# Mutating a minibinder against a bacterial peptidase

The target was a peptidase from Pseudomonadota, possibly a single domain of the full protein. Its binding site consisted largely of strands rich in hydrophobic residues, bordered by charged side chains.

Target sequence: MSACAGSEPFALQVIGNSMMPEFPDGCIVIIEPDGVIKDGSYVVADTDEEVLLRRARTDGNKWWLEALEPGHPDIPSPGPTSMRGLVIQRAGRRRKDRKYYL

Starting binder, 91 residues: GERLLPFFPKNPKDYLEGLDEQGVSPEDVAELFRAHLEYIADQAKSRKDLEKKFKKQVKNFKKNVKKLPSKLAKEYLKIFLKVVKEVLKEQ

Co-folded model of the target and the binder:
Amino acid sequence: MSACAGSEPFALQVIGNSMMPEFPDGCIVIIEPDGVIKDGSYVVADTDEEVLLRRARTDGNKWWLEALEPGHPDIPSPGPTSMRGLVIQRAGRRRKDRKYYL
Amino acid sequence: GERLLPFFPKNPKDYLEGLDEQGVSPEDVAELFRAHLEYIADQAKSRKDLEKKFKKQVKNFKKNVKKLPSKLAKEYLKIFLKVVKEVLKEQ
């Protein structure tokens, strides 16, 4: 099986501070390509210009992508079809430092 | 994040190529492989299941790494196998 998106979870490193404090610069996340995305899910999402880690939000009709740090405008989204996968774990060296996300 | 590493070009199946194209250091490559393998290990239900899962990971990695130039393939495989051994010992 490929290490790419589509069938098996894969690891990505977060670069930058837009998702502080939850995903600090340099942290590693595990992405499930087939994860069920809900309001508040953390996701890897396509935008017009780049692929970003964001919090997916919905009011039932529309979706948008939020950074956790202030000063990053919300980005409208077509929804889960434009998202490469769900963050299911923030990795950590010791088991106690790992955080699982639903 | 503002960016993710590896930053996928338009085809996410190019994960290993992406690591090289973006100049990801061998140390960071090892940390990505470790995070993946530790996640797999957390899913295992027994030592036997863990070993079965890790054998599958090695087989798949060998298949995927063949897409790379020979020198890079050897380097990434060396890193991957070292991390496999390290994670197995820690379990």

The binder laid a short N-terminal strand alongside a target strand and made further contacts through the following loop and its helices. Nothing was measured in a lab: the structures were predicted, and every outcome was judged by computation.

Each step mutated the baseline, meaning the best binder so far, and mutations were carried forward only when they improved on it. Mutations always refer to the binder.

## Step 1: D42Y and N64S

D42, in the binder's second helix, formed salt bridges with target R95 and R98 and a hydrogen bond with target Y100. N64, in the third helix, had no stable contact. Predicted affinity was much lower. The binder adopted a different pose, with Y42 against target L102, probably because tyrosine could not supply the charge that paired with the arginines.

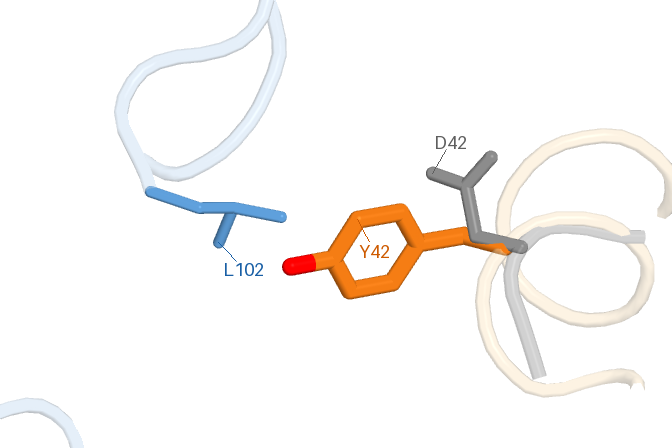
D42Y near target L102, with the old binder overlaid on the new pose, the old side chain gray, the new one orange and target residues blue. Dashes in these pictures mark polar contacts in a single prediction; the text counts only contacts that most of the models share.

## Step 2: L5K and Y39R

In the binder's strand, L5 made a backbone hydrogen bond with target Q13 and touched I15. Y39, in the second helix, lay against target P9, I30, I88, Q89 and Y100. The pair gave far lower predicted affinity, and the binder could not be placed reliably. Either new charge may have been unwelcome among hydrophobic neighbors.

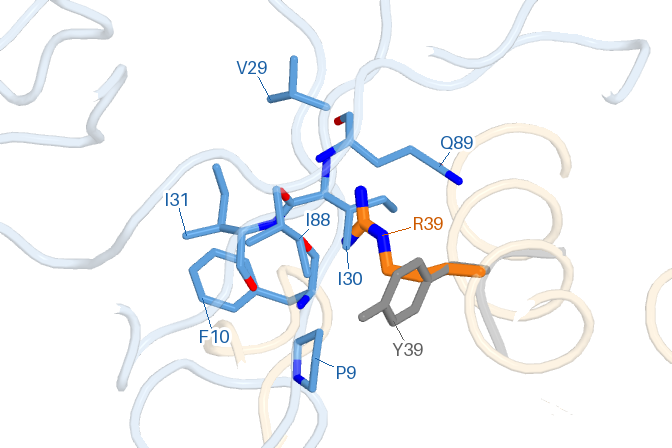
Y39R overlaid on the earlier pose, near target P9, I30, I88 and Q89.

## Step 3: E2S and Q57R

Strand residue E2 paired with the backbone of target I15 and touched S18, while third-helix Q57 hydrogen-bonded to target E8. Predicted affinity was essentially unchanged. S2 hydrogen-bonded to target S18 and R57 formed a salt bridge with target E8, apparently an even trade of polar contacts.

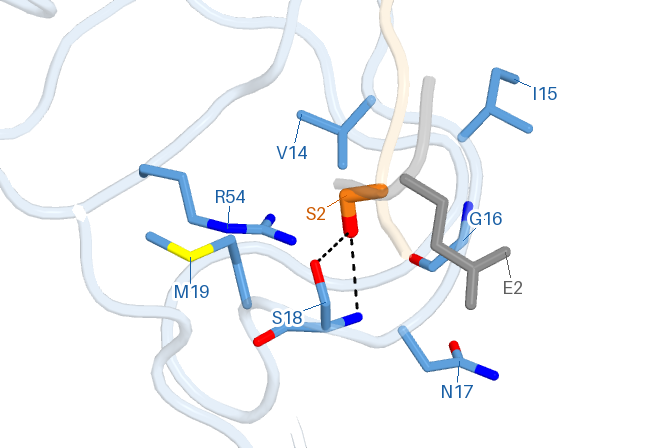
E2S beside target I15, G16 and S18.

## Step 4: L32H and N60V

L32, in the second helix, nestled against target A11, L12 and I28, whereas third-helix N60 had no lasting contact. Predicted affinity fell sharply, and no reliable pose emerged. Putting polar histidine on a hydrophobic patch was the likelier cause, although N60V was not tested separately.

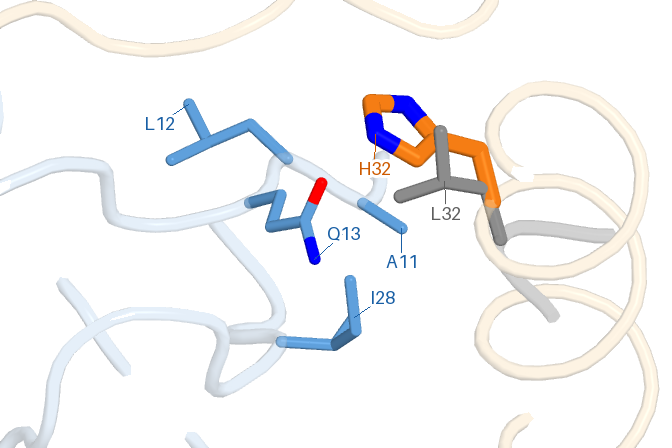
L32H among target A11, L12, Q13 and I28.

## Step 5: G1W and N60Y

The binder's first residue, G1, only brushed the target around S18 and R54, and N60 had no steady partner. This variant had lower predicted affinity. W1 grazed target I15 and G16, while binder R3 and L5 lost their backbone hydrogen bonds and P6 left target L12. The bulky indole may have pried the strand loose.

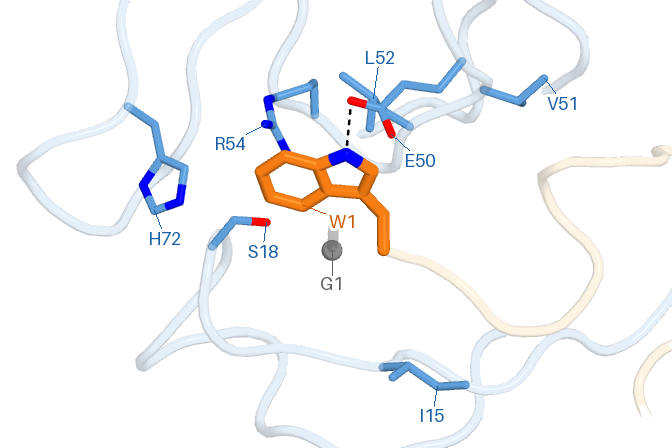
G1W near target I15, S18 and R54, with the old binder overlaid on the new pose.

## Step 6: D42W and N64L

These mutations replaced D42, the partner of target R95, R98 and Y100, and the noncontacting N64. The result was much lower predicted affinity. W42 settled against target L102 in a shifted pose, and new contacts from binder E27 and D28 came with losses at P6, F7 and Y15. As in step 1, removing the carboxylate was the likely problem.

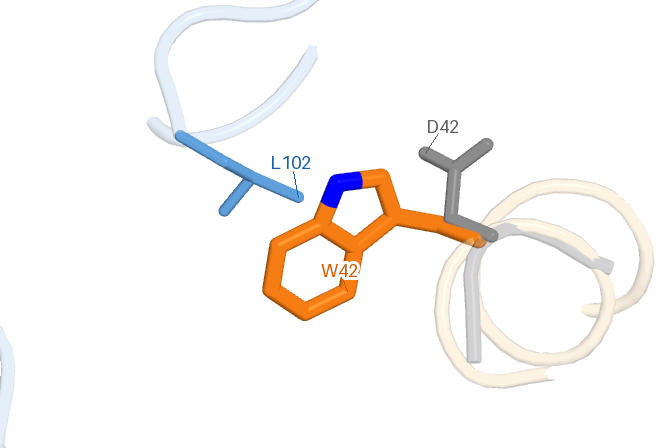
D42W near target L102, with the old binder overlaid on the new pose.

## Step 7: E2G and P12G

E2 contacted target I15 and S18, while P12, in the first helix, had no stable contact. Predicted affinity was higher, and this design became the baseline. G2 made backbone hydrogen bonds with target I15, L53 and S18, and binder E31 gained a salt bridge with target R93. Glycine's flexibility may have let the strand pair more fully, but P12G could also have contributed.

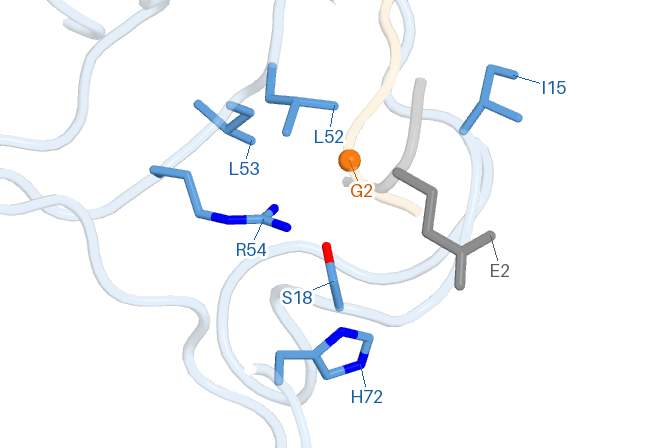
E2G beside target I15, S18 and L53.

## Step 8: F8L and D42N

Loop residue F8 rested on target F10, L12, I31, V44 and R84, and D42 still bridged the target's arginines. Predicted affinity dropped far below the baseline. L8 touched target F10, V51 and R84. N42 kept the hydrogen bond to target Y100 but lost the salt bridges, again suggesting that charge mattered, though the smaller loop residue may have added to the loss.

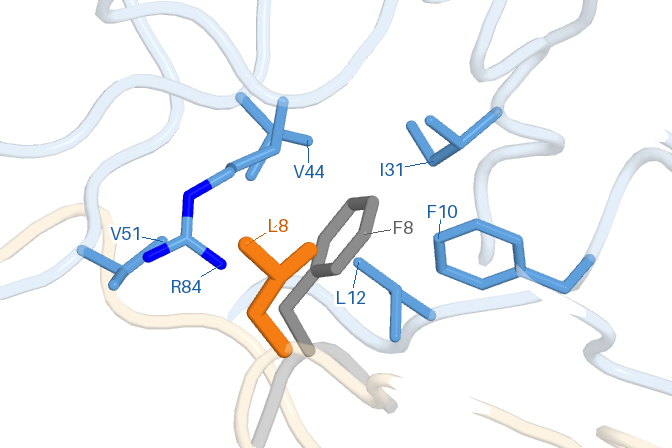
F8L among target F10, L12, V44, V51 and R84.

## Step 9: L4I and E31R

Strand residue L4 sat against target L12, V14, V44 and L53, and second-helix E31 paired with target R93. There was little change in predicted affinity. I4 retained target L12 and V44, while R31 reached target I28 and the backbone of G26. The E31 salt bridge seemed replaceable.

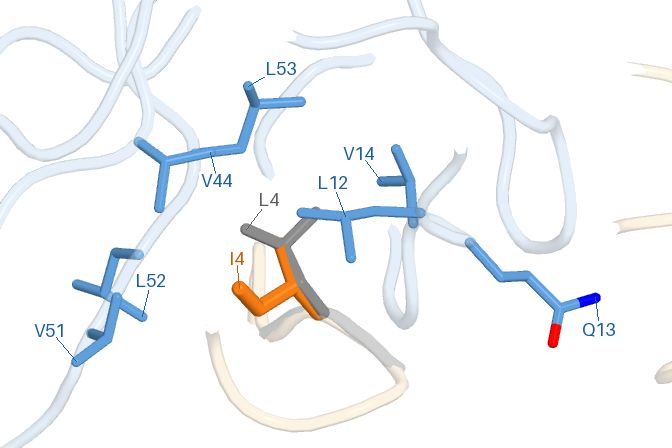
L4I facing target L12, V14, V44 and L53.

## Step 10: L5Y and E31Y

L5 contacted target Q13 and I15, and E31 held target R93. Together the mutations left predicted affinity much lower. Y5 touched the same residues but lost its backbone hydrogen bond, binder P6 and F8 lost packing, and Y31 lay against target I28 and R93. Since step 9 tolerated losing the salt bridge, disturbed strand pairing seemed the better explanation.

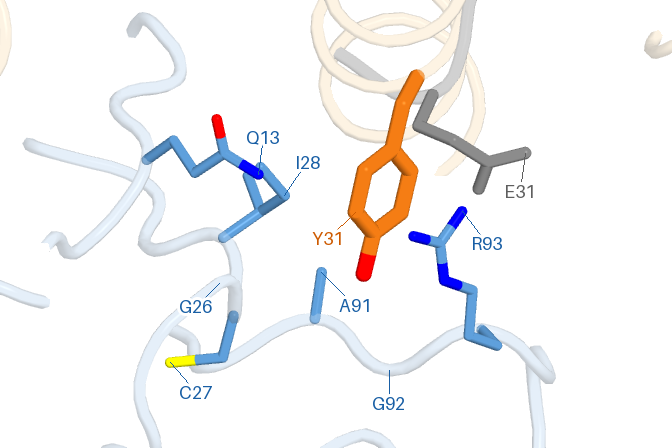
E31Y near target I28 and R93.

## Step 11: F8Y and Y15F

F8 occupied the patch around target F10 and V44. Y15, in the first helix, touched target F10 and hydrogen-bonded to the backbone of A11. Predicted affinity was far lower. Y8 gained a hydrogen bond to the backbone of target R84, but F15 gave up its old partners for target M1. Losing the Y15 hydroxyl may have released an anchor, although F8Y could share responsibility.

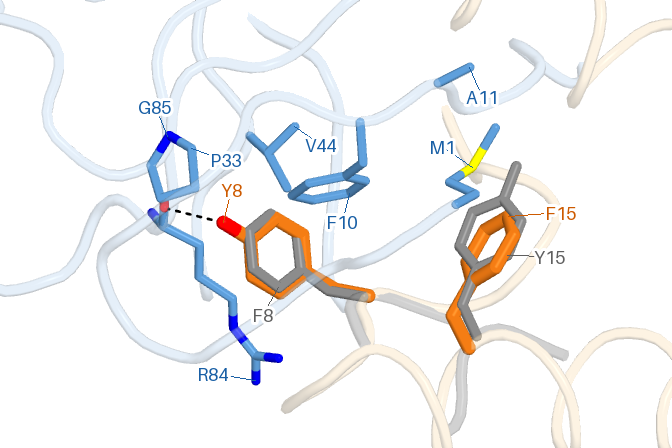
F8Y and Y15F with target M1, F10, A11 and R84.

## Step 12: G2H and H36L

G2 hydrogen-bonded to target I15, S18 and L53, and second-helix H36 to target E8. Predicted affinity held roughly steady. H2 made only glancing contacts, and L36 leaned on target P9. The lost hydrogen bonds had no evident cost, which cast doubt on crediting step 7 to G2 alone.

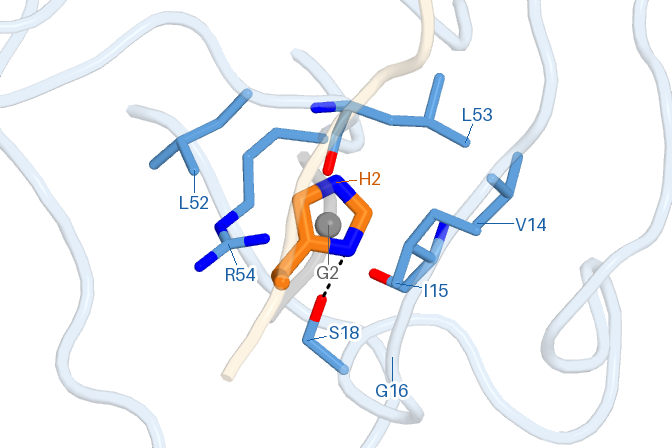
G2H near target I15, S18 and L53.

## Step 13: L4V and Q43A

L4 lay on target L12, V14, V44 and L53, while second-helix Q43 only grazed target Y100. The variant roughly matched the baseline in predicted affinity. V4 kept target L12 and V44, and A43 had no stable contact. As with isoleucine, this reduced packing apparently sufficed.

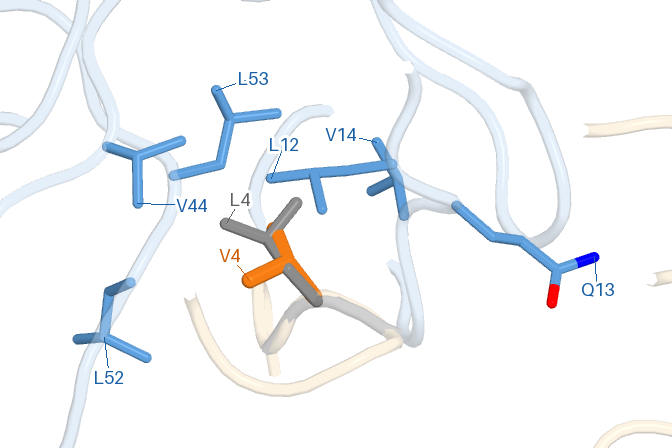
L4V facing target L12, V14, V44 and L53.

## Step 14: L4Y and Y39H

L4 occupied the same hydrophobic patch, and Y39 spanned target P9, I30, I88, Q89 and Y100. A large drop in predicted affinity followed. Y4 touched target L12, V44 and V51, while H39 retained only target I30 and a hydrogen bond to Q89. Histidine probably covered too little surface, and tyrosine may have crowded the strand.

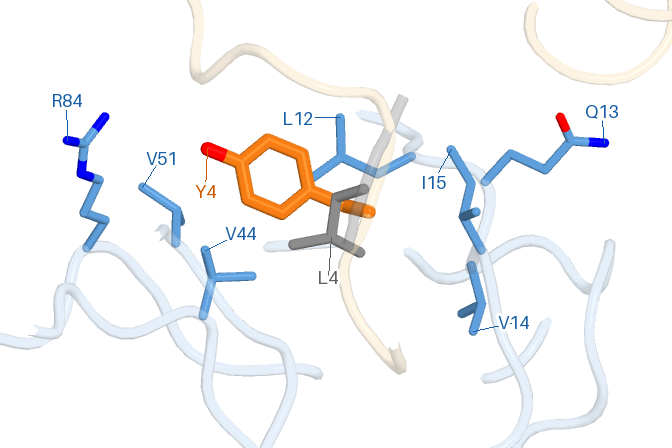
L4Y near target L12, V44 and V51.

## Step 15: L5I and P6E

L5 paired with the backbone of target Q13 and touched I15, and loop residue P6 rested on target L12. Predicted affinity came out lower. I5 lost the backbone bond, and E6 merely brushed target V51. Either branching near the backbone or replacing the rigid proline with a charge could have loosened this segment.

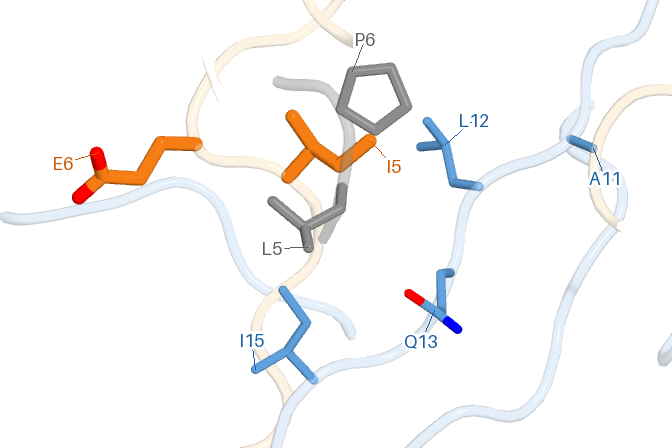
L5I and P6E beside target L12, Q13 and I15.

## Step 16: F8Y and Y39E

F8 sat by target F10 and V44, and Y39 by target I30 and I88. Predicted affinity was much lower, with no dependable placement of the binder. Glutamate was probably a poor match for that largely nonpolar surface, though F8Y had also accompanied the loss in step 11.

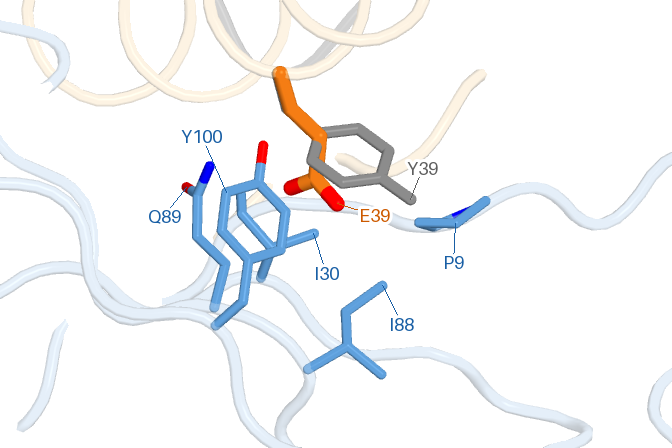
Y39E overlaid on the earlier pose, near target P9, I30, I88, Q89 and Y100.

## Step 17: H36N and E38D

In the second helix, H36 hydrogen-bonded to target E8 and E38 formed a salt bridge with target R98. The pair gave higher predicted affinity and joined the baseline. N36 touched the target only lightly, D38 kept the bridge, and binder K56 gained one with target E8 as E31 lost its own. The smaller asparagine may have freed E8 for K56, but neither mutation was isolated.

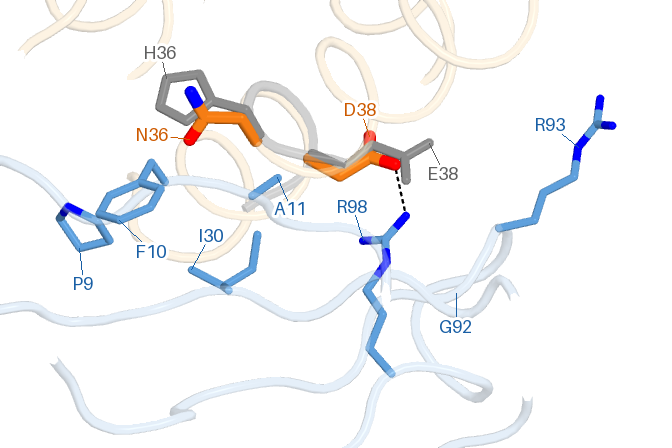
H36N and E38D near target P9, I30 and R98.

## Step 18: K10G and R34Y

Loop residue K10 skimmed target C4, and second-helix R34 had no steady contact. Against the new baseline, predicted affinity was lower. G10 grazed target R84, Y34 lay against target R93, and salt bridges appeared elsewhere. However, binder F8 lost target V44 and R84, and R3 lost its packing against target I15, which may have outweighed those gains.

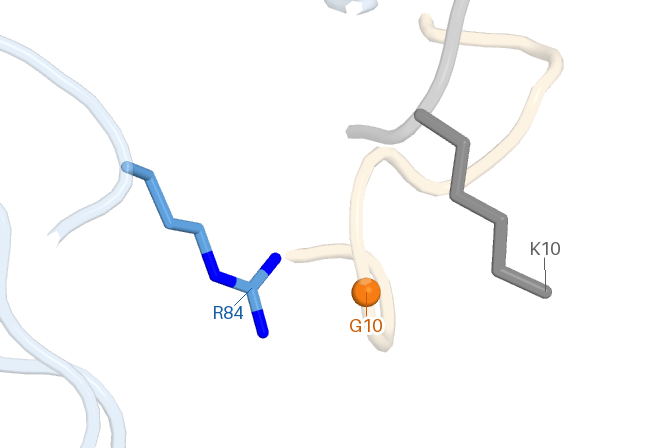
K10G near target R84, with the old binder overlaid on the new pose.

## Step 19: F8P and K10G

F8 contacted target F10, V44 and R84, while K10 skimmed target C4. Predicted affinity stayed about level. P8 fitted against target L12, V44 and V51 and made a backbone hydrogen bond to R84, which G10 grazed. Added packing from binder L4, F7 and Y15 may have compensated for the missing aromatic ring.

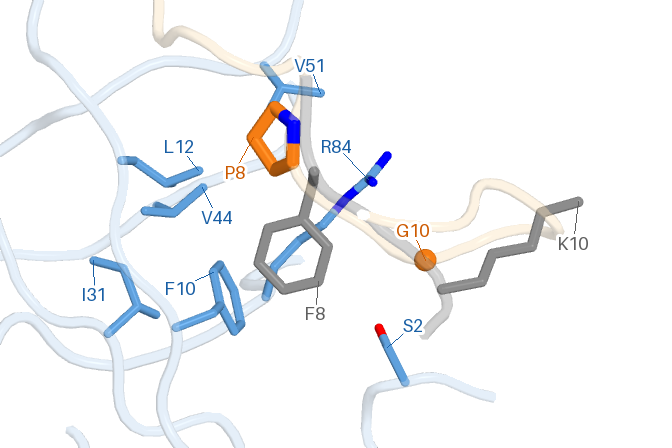
F8P and K10G near target L12, V44, V51 and R84.

## What the target wanted from a binder

The best design came from step 17. It carried E2G, P12G, H36N and E38D, and had higher predicted affinity than the start.

Final binder: GGRLLPFFPKNGKDYLEGLDEQGVSPEDVAELFRANLDYIADQAKSRKDLEKKFKKQVKNFKKNVKKLPSKLAKEYLKIFLKVVKEVLKEQ

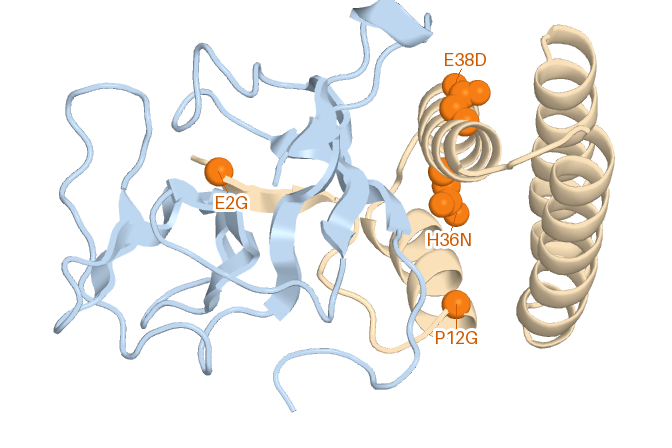
The final complex, with the target pale blue, the binder pale orange and side chains that differ from the start as orange spheres.

The predictions favored a second helix with leucine at 32 against target A11, L12 and I28, tyrosine at 39 across target P9, I30 and I88, and aspartate at 42 facing target R95 and R98. An acid at 38 also paired with R98. Every variant that altered binder position 32, 39 or 42 had much lower predicted affinity, although each carried a second mutation.

They also favored a binder strand paired with target Q13 and I15, with an aliphatic side chain at 4 and with L5 and P6 intact. Beyond it, position 8 suited phenylalanine or, alongside K10G, proline, and tyrosine at 15 supplied a hydrogen bond to the backbone of target A11. Binder positions 2 and 36 were more permissive.

The changes to avoid, by these predictions, were polar or charged groups on the hydrophobic patches, loss of the negative charge at 42, and bulky residues that disturbed strand pairing. Extra salt bridges around the rim did not reliably raise predicted affinity.